The starting design was a nanobody modelled against a VapC family toxin from a Treponema type II toxin-antitoxin system, and it sat with all three CDR loops on a mostly helical surface.

Target sequence: MNVLVDTNVIIDWLLVRPKNGKNAEKTMRYLMAKNAEGYVSSHSLTDLYFCIRKEFSKSERQKLLQFILSKFNVITEEKSDFETVLNEDDLDDLEDGLQMQCAKKANLDYIITENTKDFSTSFVQVLSTSDFLALIGE

Starting nanobody: QVQLAESGGGLVQPGGSLRLSCSASGGNIIIRPMGWYRQAPGKQRELVASIYRGSSGTTNYADSVKGRFTISRDNVEKRVYLEMNNLKPEDTAVYYCNAFLLVDDYWGQGTQVTVSS

Co-folded model of the target and the binder:
């Protein structure tokens, strides 16, 4: 089973945010234990680095990215991916579009995100962390 | 190797105060949530207080300690503190520091707190 993890799930895990932090923790632990193959897009890494800048020092953020690279596969965006996403008539958010395109081109099984509404046009099936945990019997 | 070390426990009279401290060591470590648990003889280990890394430093307390105990943390020094005021005999327990890192959580060896006349 191959799944793309949206940046917000990683942030929920790192900060243990009140709404979704517990499920993000379980999801991330399951993937880090290699019970399934976890993927992140390359732009998610730069996004993560920026988004956690108030909570983590530069040194800590560098170590976090190195750790994620050691546990997760990376899908690189290419020129053709941007062209595909930018030609969508209904493009609302470029970053979400790139996540969906990366999951599609890599033939992934699921995208894991709490923003399921924003991924409503995804070809690849979208699961919340709670849906994913139910799927794997957690 | 990651190690957590508690200090500040001891014997105190009812109504007294103690300040527990926990330091994390083990090189360049990243600590997510930190917290305090306690275990009295013959009882299960229970959450006392936890503190998260988020921008507000969100805290959580057991009902039995709300208003009497205060948790705080120092992310630079990798420390967590528990200020315990108006201590009661039922607060008597071994207090354990807990920290969640990236892969696993870690526990200290515990510090004894005894509240008695």
């Amino acid at each position: 089973m191959n799944v793309l993890v949206d940046t917000n799930v990683i942030i929920d895990w790192l900060l243990v945010r009140p709404k979704n932090g517990k499920n993000a923790e379980k999801t991330m632990r399951y993937l880090m234990a290699k019970n399934a193959e976890g993927y992140v897009s390359s732009h998610s890494l730069t996004d993560l680095y920026f988004c956690i800048r108030k909570e983590f020092s530069k040194s800590e953020r560098q170590k976090l990215l190195q750790f994620i690279l050691s546990k997760f596969n990376v899908i690189t965006e290419e020129k053709s991916d941007f062209e595909t996403v930018l030609n969508e008539d209904d493009l609302d958010d470029l970053e979400d579009g790139l996540q969906m395109q990366c999951a599609k081109k890599a033939n992934l099984d699921y995208i894991i995100t709490e923003n399921t509404k924003d991924f409503s046009t995804s070809f690849v099936q979208v699961l919340s962390t709670s849906d994913f945990l139910a799927l794997i019997g957690e | 190797q990651v190690q957590l070390a508690e200090s500040g426990g001891g014997l105190v009279q009812p109504g007294g105060s103690l300040r527990l401290s926990c330091s994390a060591s083990g090189g360049n470590i990243i600590i997510r949530p930190m917290g305090w648990y306690r275990q009295a003889p013959g009882k299960q280990r229970e959450l006392v207080a936890s503190i998260y890394r988020g921008s507000s430093g969100t805290t959580n307390y057991a009902d039995s300690v709300k208003g009497r105990f205060t948790i705080s943390r120092d992310n630079v020094e990798k420390r967590v503190y528990l200020e315990m005021n108006n201590l009661k005999p039922e607060d008597t327990a071994v207090y354990y520091c807990n920290a969640f890192l990236l892969v696993d959580d870690y526990w200290g060896q515990g510090t004894q707190v005894t509240v008695s006349s």

Numbering runs sequentially along each chain, with no antibody scheme. All structures and outcomes here come from computed predictions, and no affinity was measured.

In CDR1, I30 lay against the target's F56, E60, K63 and L64, while R32 reached across to its W13, L14 and E25. R53 in CDR2 formed a salt bridge with target E60, and L102 and V103 in CDR3 met at target F67. Each variant was built on the running best and compared with it.

The first variant combined Y52K and G54R in CDR2 with D104E in CDR3. Y52 had grazed the target's L15 and V16, G54 its L15 and E55, and D104 its R29. Together the swaps were expected to hurt. No reliable pose emerged, so the blame could not be placed on any one of them.

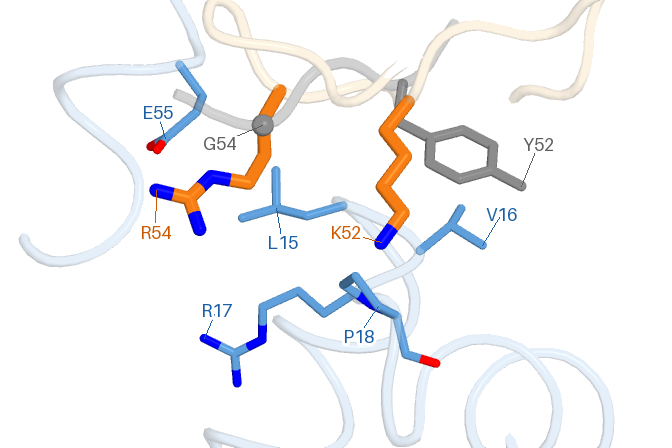
G54R and Y52K laid onto the earlier pose near target L15, V16 and E55, with old side chains gray, new ones orange and target residues blue. Each close-up shows one of several predicted models, with close polar atoms joined by dashes; the discussion ignores those that don't recur across predictions.

Next came R32Y and P33D in CDR1, with G54D. R32 had hydrogen-bonded to the backbone of target W13, rested on W13 and L14, and formed a salt bridge with E25, while P33 touched target V16. This set was expected to hurt, and its placement was uncertain. Losing the salt bridge while adding acids near an acidic surface may have contributed, though the effects could not be separated.

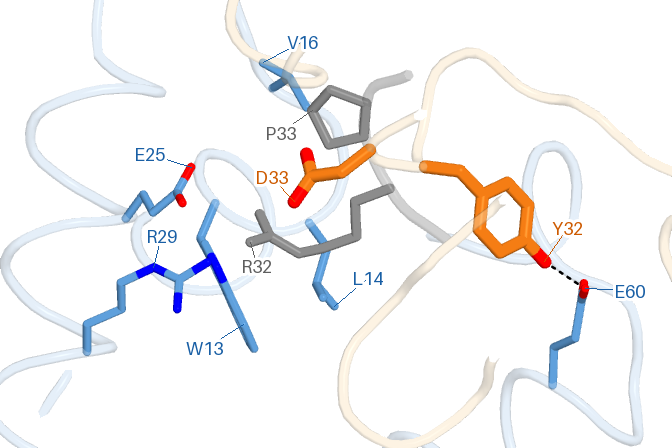
R32Y and P33D near target W13, L14, V16 and E25.

I30W changed the CDR1 isoleucine nestled among target F56, E60, K63 and L64. It was expected to hurt. The model could not settle on a pose, perhaps because an indole ring was too bulky for that space.

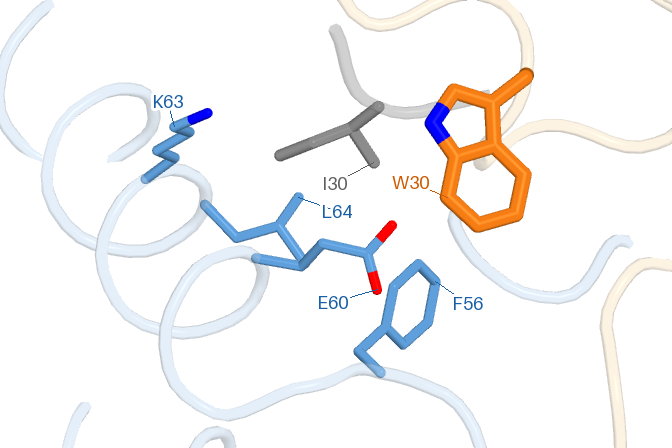
I30W laid onto the earlier pose among target F56, E60, K63 and L64.

P33A replaced the proline that leaned on V16, in a target loop. The swap was expected to help, and it became the running best. A33 made no steady contact, and I30 lost its packing against target E60, so the contacts did not explain the gain. Removing the proline ring may have let CDR1 settle more comfortably.

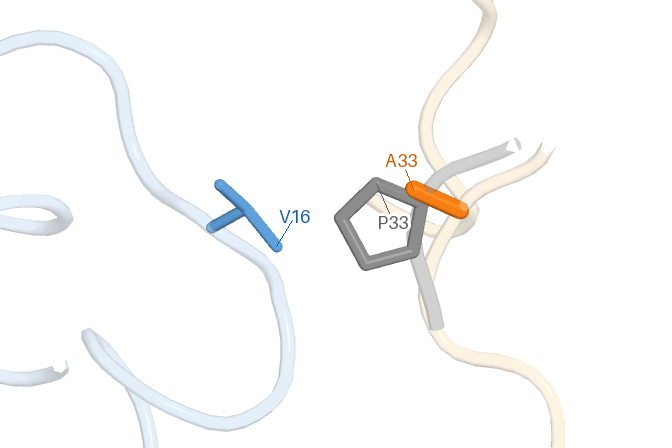
P33A beside target V16.

R32Q altered the arginine that paired with target E25 and bonded to the W13 backbone, and which now also lay near the like-charged target R29. The change was expected to hurt, and it left no dependable pose. Glutamine can donate hydrogen bonds but is shorter and neutral, so keeping the salt bridge probably mattered more than relieving any repulsion.

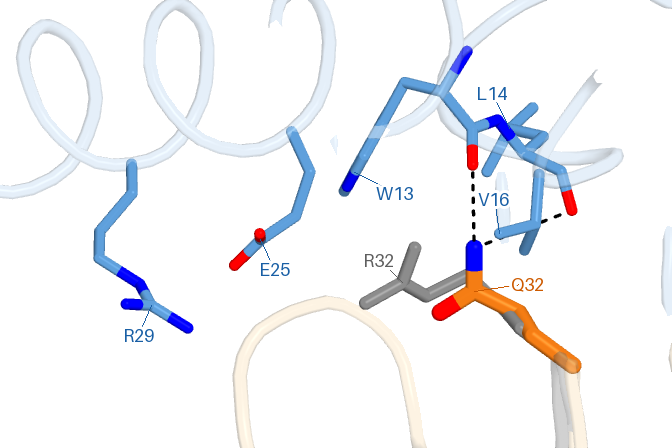
R32Q near target W13, L14, E25 and R29.

In CDR3, V103L swapped a valine that touched target F67 and, in the running best, made a backbone hydrogen bond to target R29. Little difference was expected, and it was not kept. Leucine held on to F67 and reached target M32 but lost the hydrogen bond, possibly an even trade.

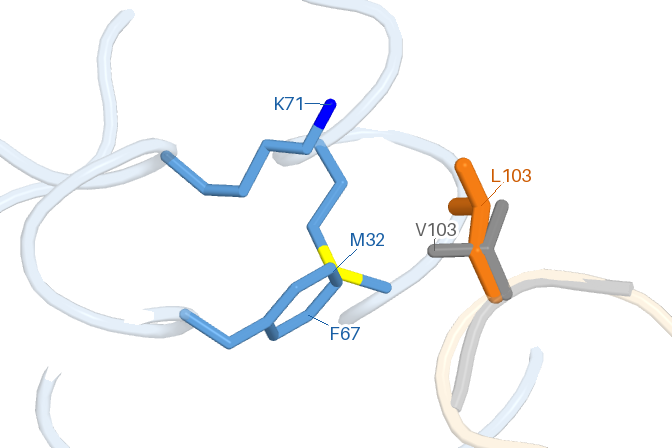
V103L beside target M32, F67 and K71.

R32M put methionine in place of the arginine spanning target W13, L14 and E25. This was expected to hurt badly. No convincing pose remained. Methionine resembles arginine's greasy stem but lacks its charged, hydrogen-bonding tip, so packing alone seemed insufficient here.

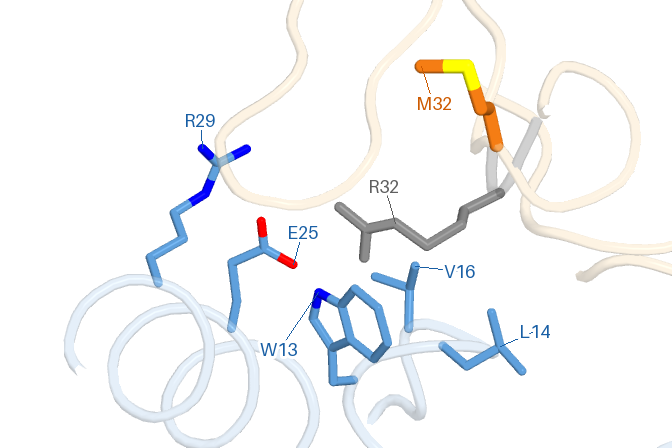
R32M laid onto the earlier pose near target W13, L14 and E25.

V103I added a carbon to the valine beside target F67 and R29. The expected effect was negligible, and valine stayed. Isoleucine preserved both the packing and the backbone bond. Elsewhere, I30 regained target E60, but the nanobody's E77 came near that same acid. Position 103 appeared to accept any of these branched hydrophobic side chains.

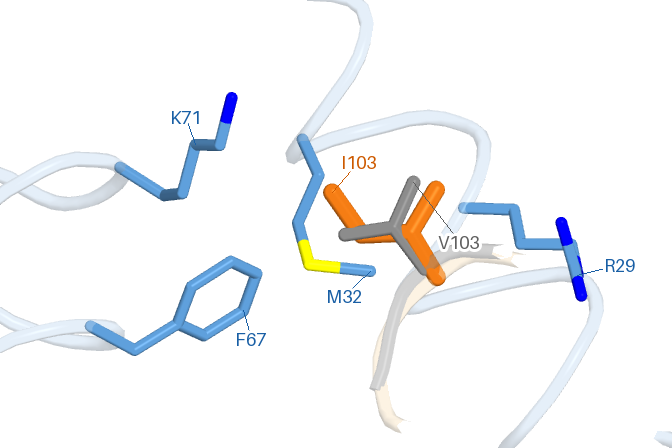
V103I beside target R29, M32 and F67.

L102E changed the CDR3 leucine that sat against target W13, L64 and F67. It was expected to hurt a great deal, and the nanobody could no longer be placed with confidence. A carboxylate among those nonpolar side chains would probably give up its water with nothing to pair with.

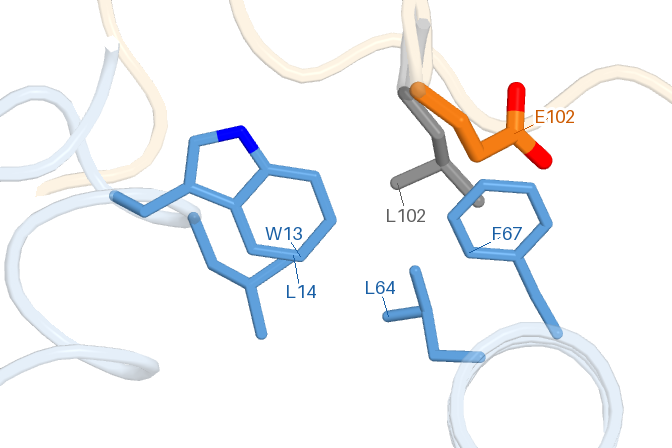
L102E among target W13, L14, L64 and F67.

L102N tried a neutral amide against the same target W13, L64 and F67. This too was expected to hurt severely, again without a trustworthy pose. Asparagine is shaped much like leucine and carries no charge, which suggested that the patch needed hydrophobic character itself.

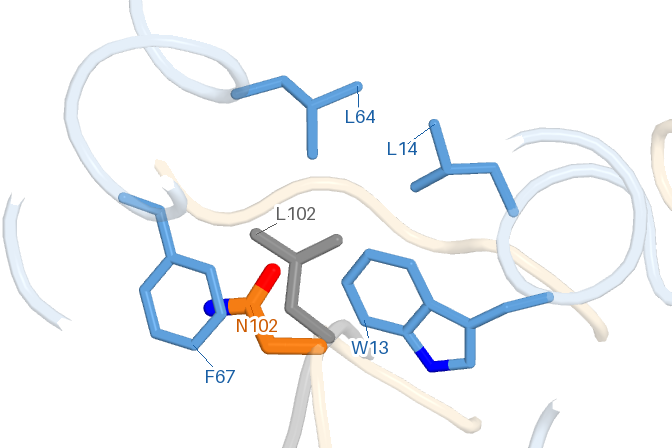
L102N among target W13, L14, L64 and F67.

Y52R replaced the CDR2 tyrosine, which by now rested on target V16. The swap was expected to help and was carried forward alongside P33A. Arginine kept V16, reached target P18 and hydrogen-bonded to the backbone of target L15. I30 also regained target E60, and R53 settled against target E55. A long stem could plausibly lie along the loop while its tip met a carbonyl at the end of the helix. Lysine had been tried here only with other swaps, so whether it could do the same stayed open.

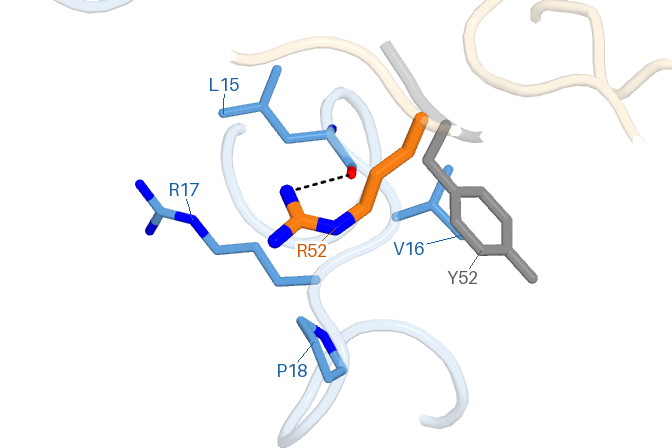
Y52R beside target L15, V16, R17 and P18.

T58N changed a CDR2 residue with no steady hold on the target. It was expected to be roughly neutral and was set aside. Asparagine made no lasting contact either, and although R52 lost its bond to the target L15 backbone, that seemed to cost little.

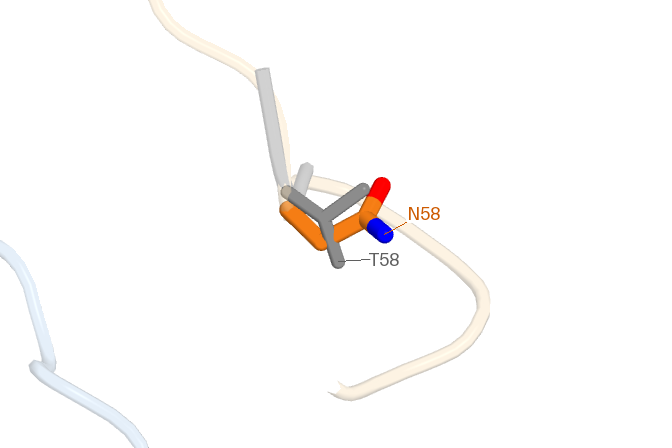
T58N, with no target residue close enough to be drawn.

I30T put threonine where isoleucine met target F56, E60, K63 and L64. It was expected to hurt heavily, and no clear pose was found. Threonine keeps the branch but is smaller and polar. Taken with the tryptophan result, this suggested a site needing a nonpolar side chain of about isoleucine's size.

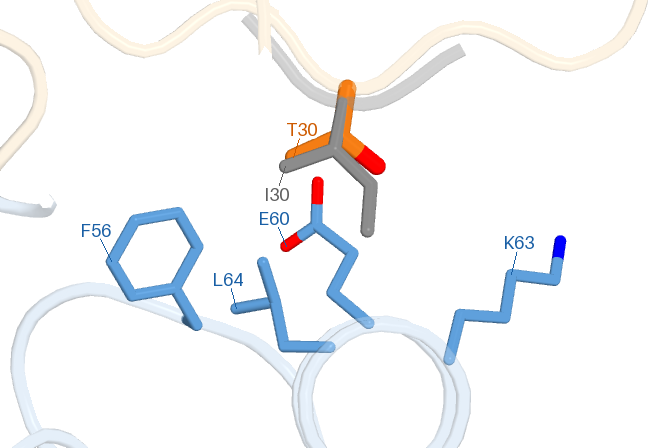
I30T among target F56, E60, K63 and L64.

Another variant joined S56P and T58N in CDR2 with F100L in CDR3. Of the old residues, only F100 had a steady contact, on target V16. The combination was expected to help, and all three swaps entered the running best. P56 and N58 stayed off the target, and L100 only brushed target V16 and R29, so the contacts offered no clear explanation. T58N alone had made little difference. Proline might have stiffened CDR2, or leucine might have eased crowding, but neither was tested alone.

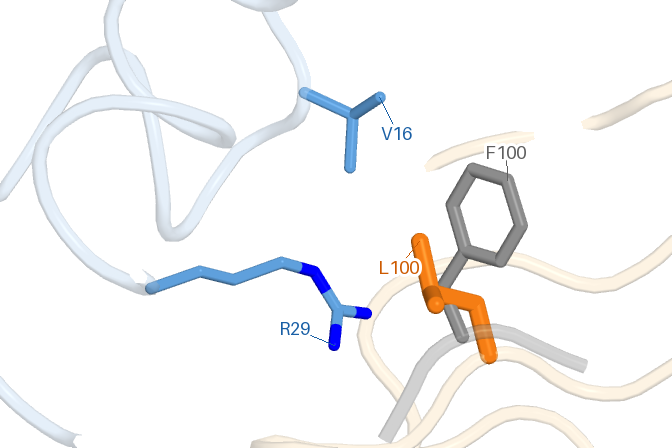
F100L near target V16 and R29.

N28Y, I29M and I31P were made together in CDR1. N28 had touched and hydrogen-bonded to target K63, while I29 skimmed target E60 and I31 target F56. The trio was expected to hurt substantially. Y28 still touched K63 but without the bond, M29 lay on F56 and E60, and P31 had no steady contact. I30 gained a backbone bond to E60 but lost its packing on F56, E60 and K63. The loop had apparently shifted I30 out of its seat, and new contacts from R32 to target V16 and from V103 to target M32 did not make up for it.

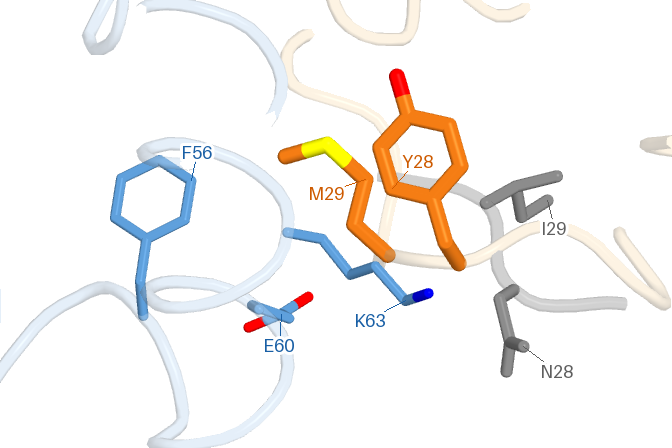
N28Y and I29M near target F56, E60 and K63.

I29L, R53E and L100V touched one position in each CDR. R53 had rested on target E55 and F56, bonded to the E55 backbone and paired with target E60. I29 had only grazed that E60, and L100 the target's V16 and R29. These swaps were expected to hurt by a wide margin. E53 kept the packing but lost both polar interactions, L29 behaved much like I29, and V100 had no steady contact. The nanobody's K78 picked up a salt bridge to E60. Charge reversal beside two target glutamates was the likeliest cause, though it was not isolated.

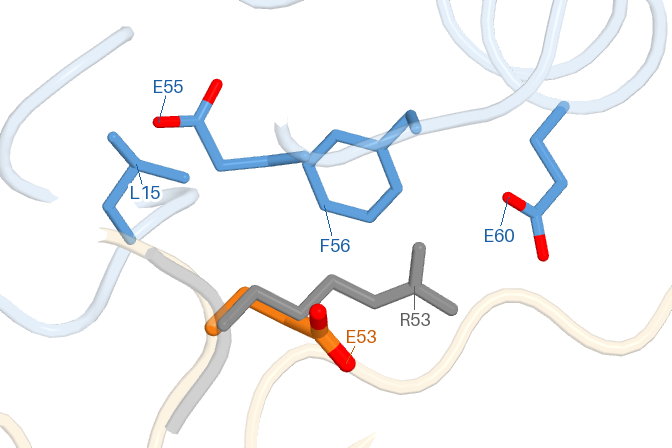
R53E near target L15, E55, F56 and E60.

The best design overall carried P33A, Y52R, S56P, T58N and F100L. It was predicted to be far better than the start, with moderate confidence in its modelled interface.

Final nanobody: QVQLAESGGGLVQPGGSLRLSCSASGGNIIIRAMGWYRQAPGKQRELVASIRRGSPGNTNYADSVKGRFTISRDNVEKRVYLEMNNLKPEDTAVYYCNALLLVDDYWGQGTQVTVSS

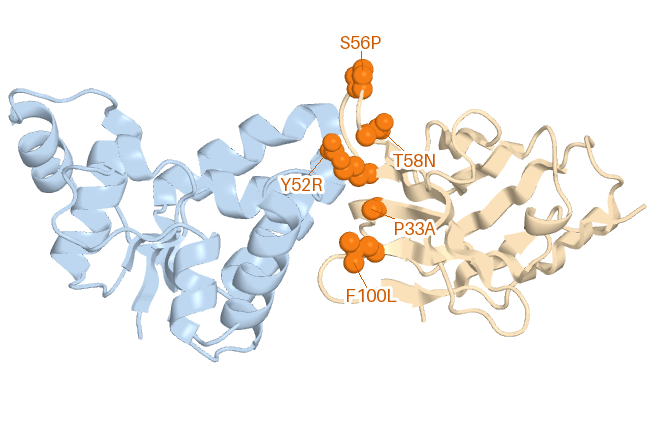
The final complex, with the target pale blue, the nanobody pale orange and the side chains that differ from the start as orange spheres.

Against this target, the predictions favored two hydrophobic anchors on the nanobody: isoleucine at 30, against target F56 and L64, and leucine at 102, against target W13, L64 and F67. Around them they favored arginine at 32, for target E25 and the W13 backbone, and at 52, for the target's L15 to P18 stretch. R53, pairing with target E60, and N28, bonding to target K63, also looked worth keeping, though both were changed only in combination. Position 103 took valine, leucine or isoleucine about equally, and alanine was preferred to proline at 33. The predictions argued against polar side chains at either anchor, a large ring at 30 and an uncharged residue at 32. More tentatively, they disfavored an acid at 53 and CDR1 changes that unseat I30.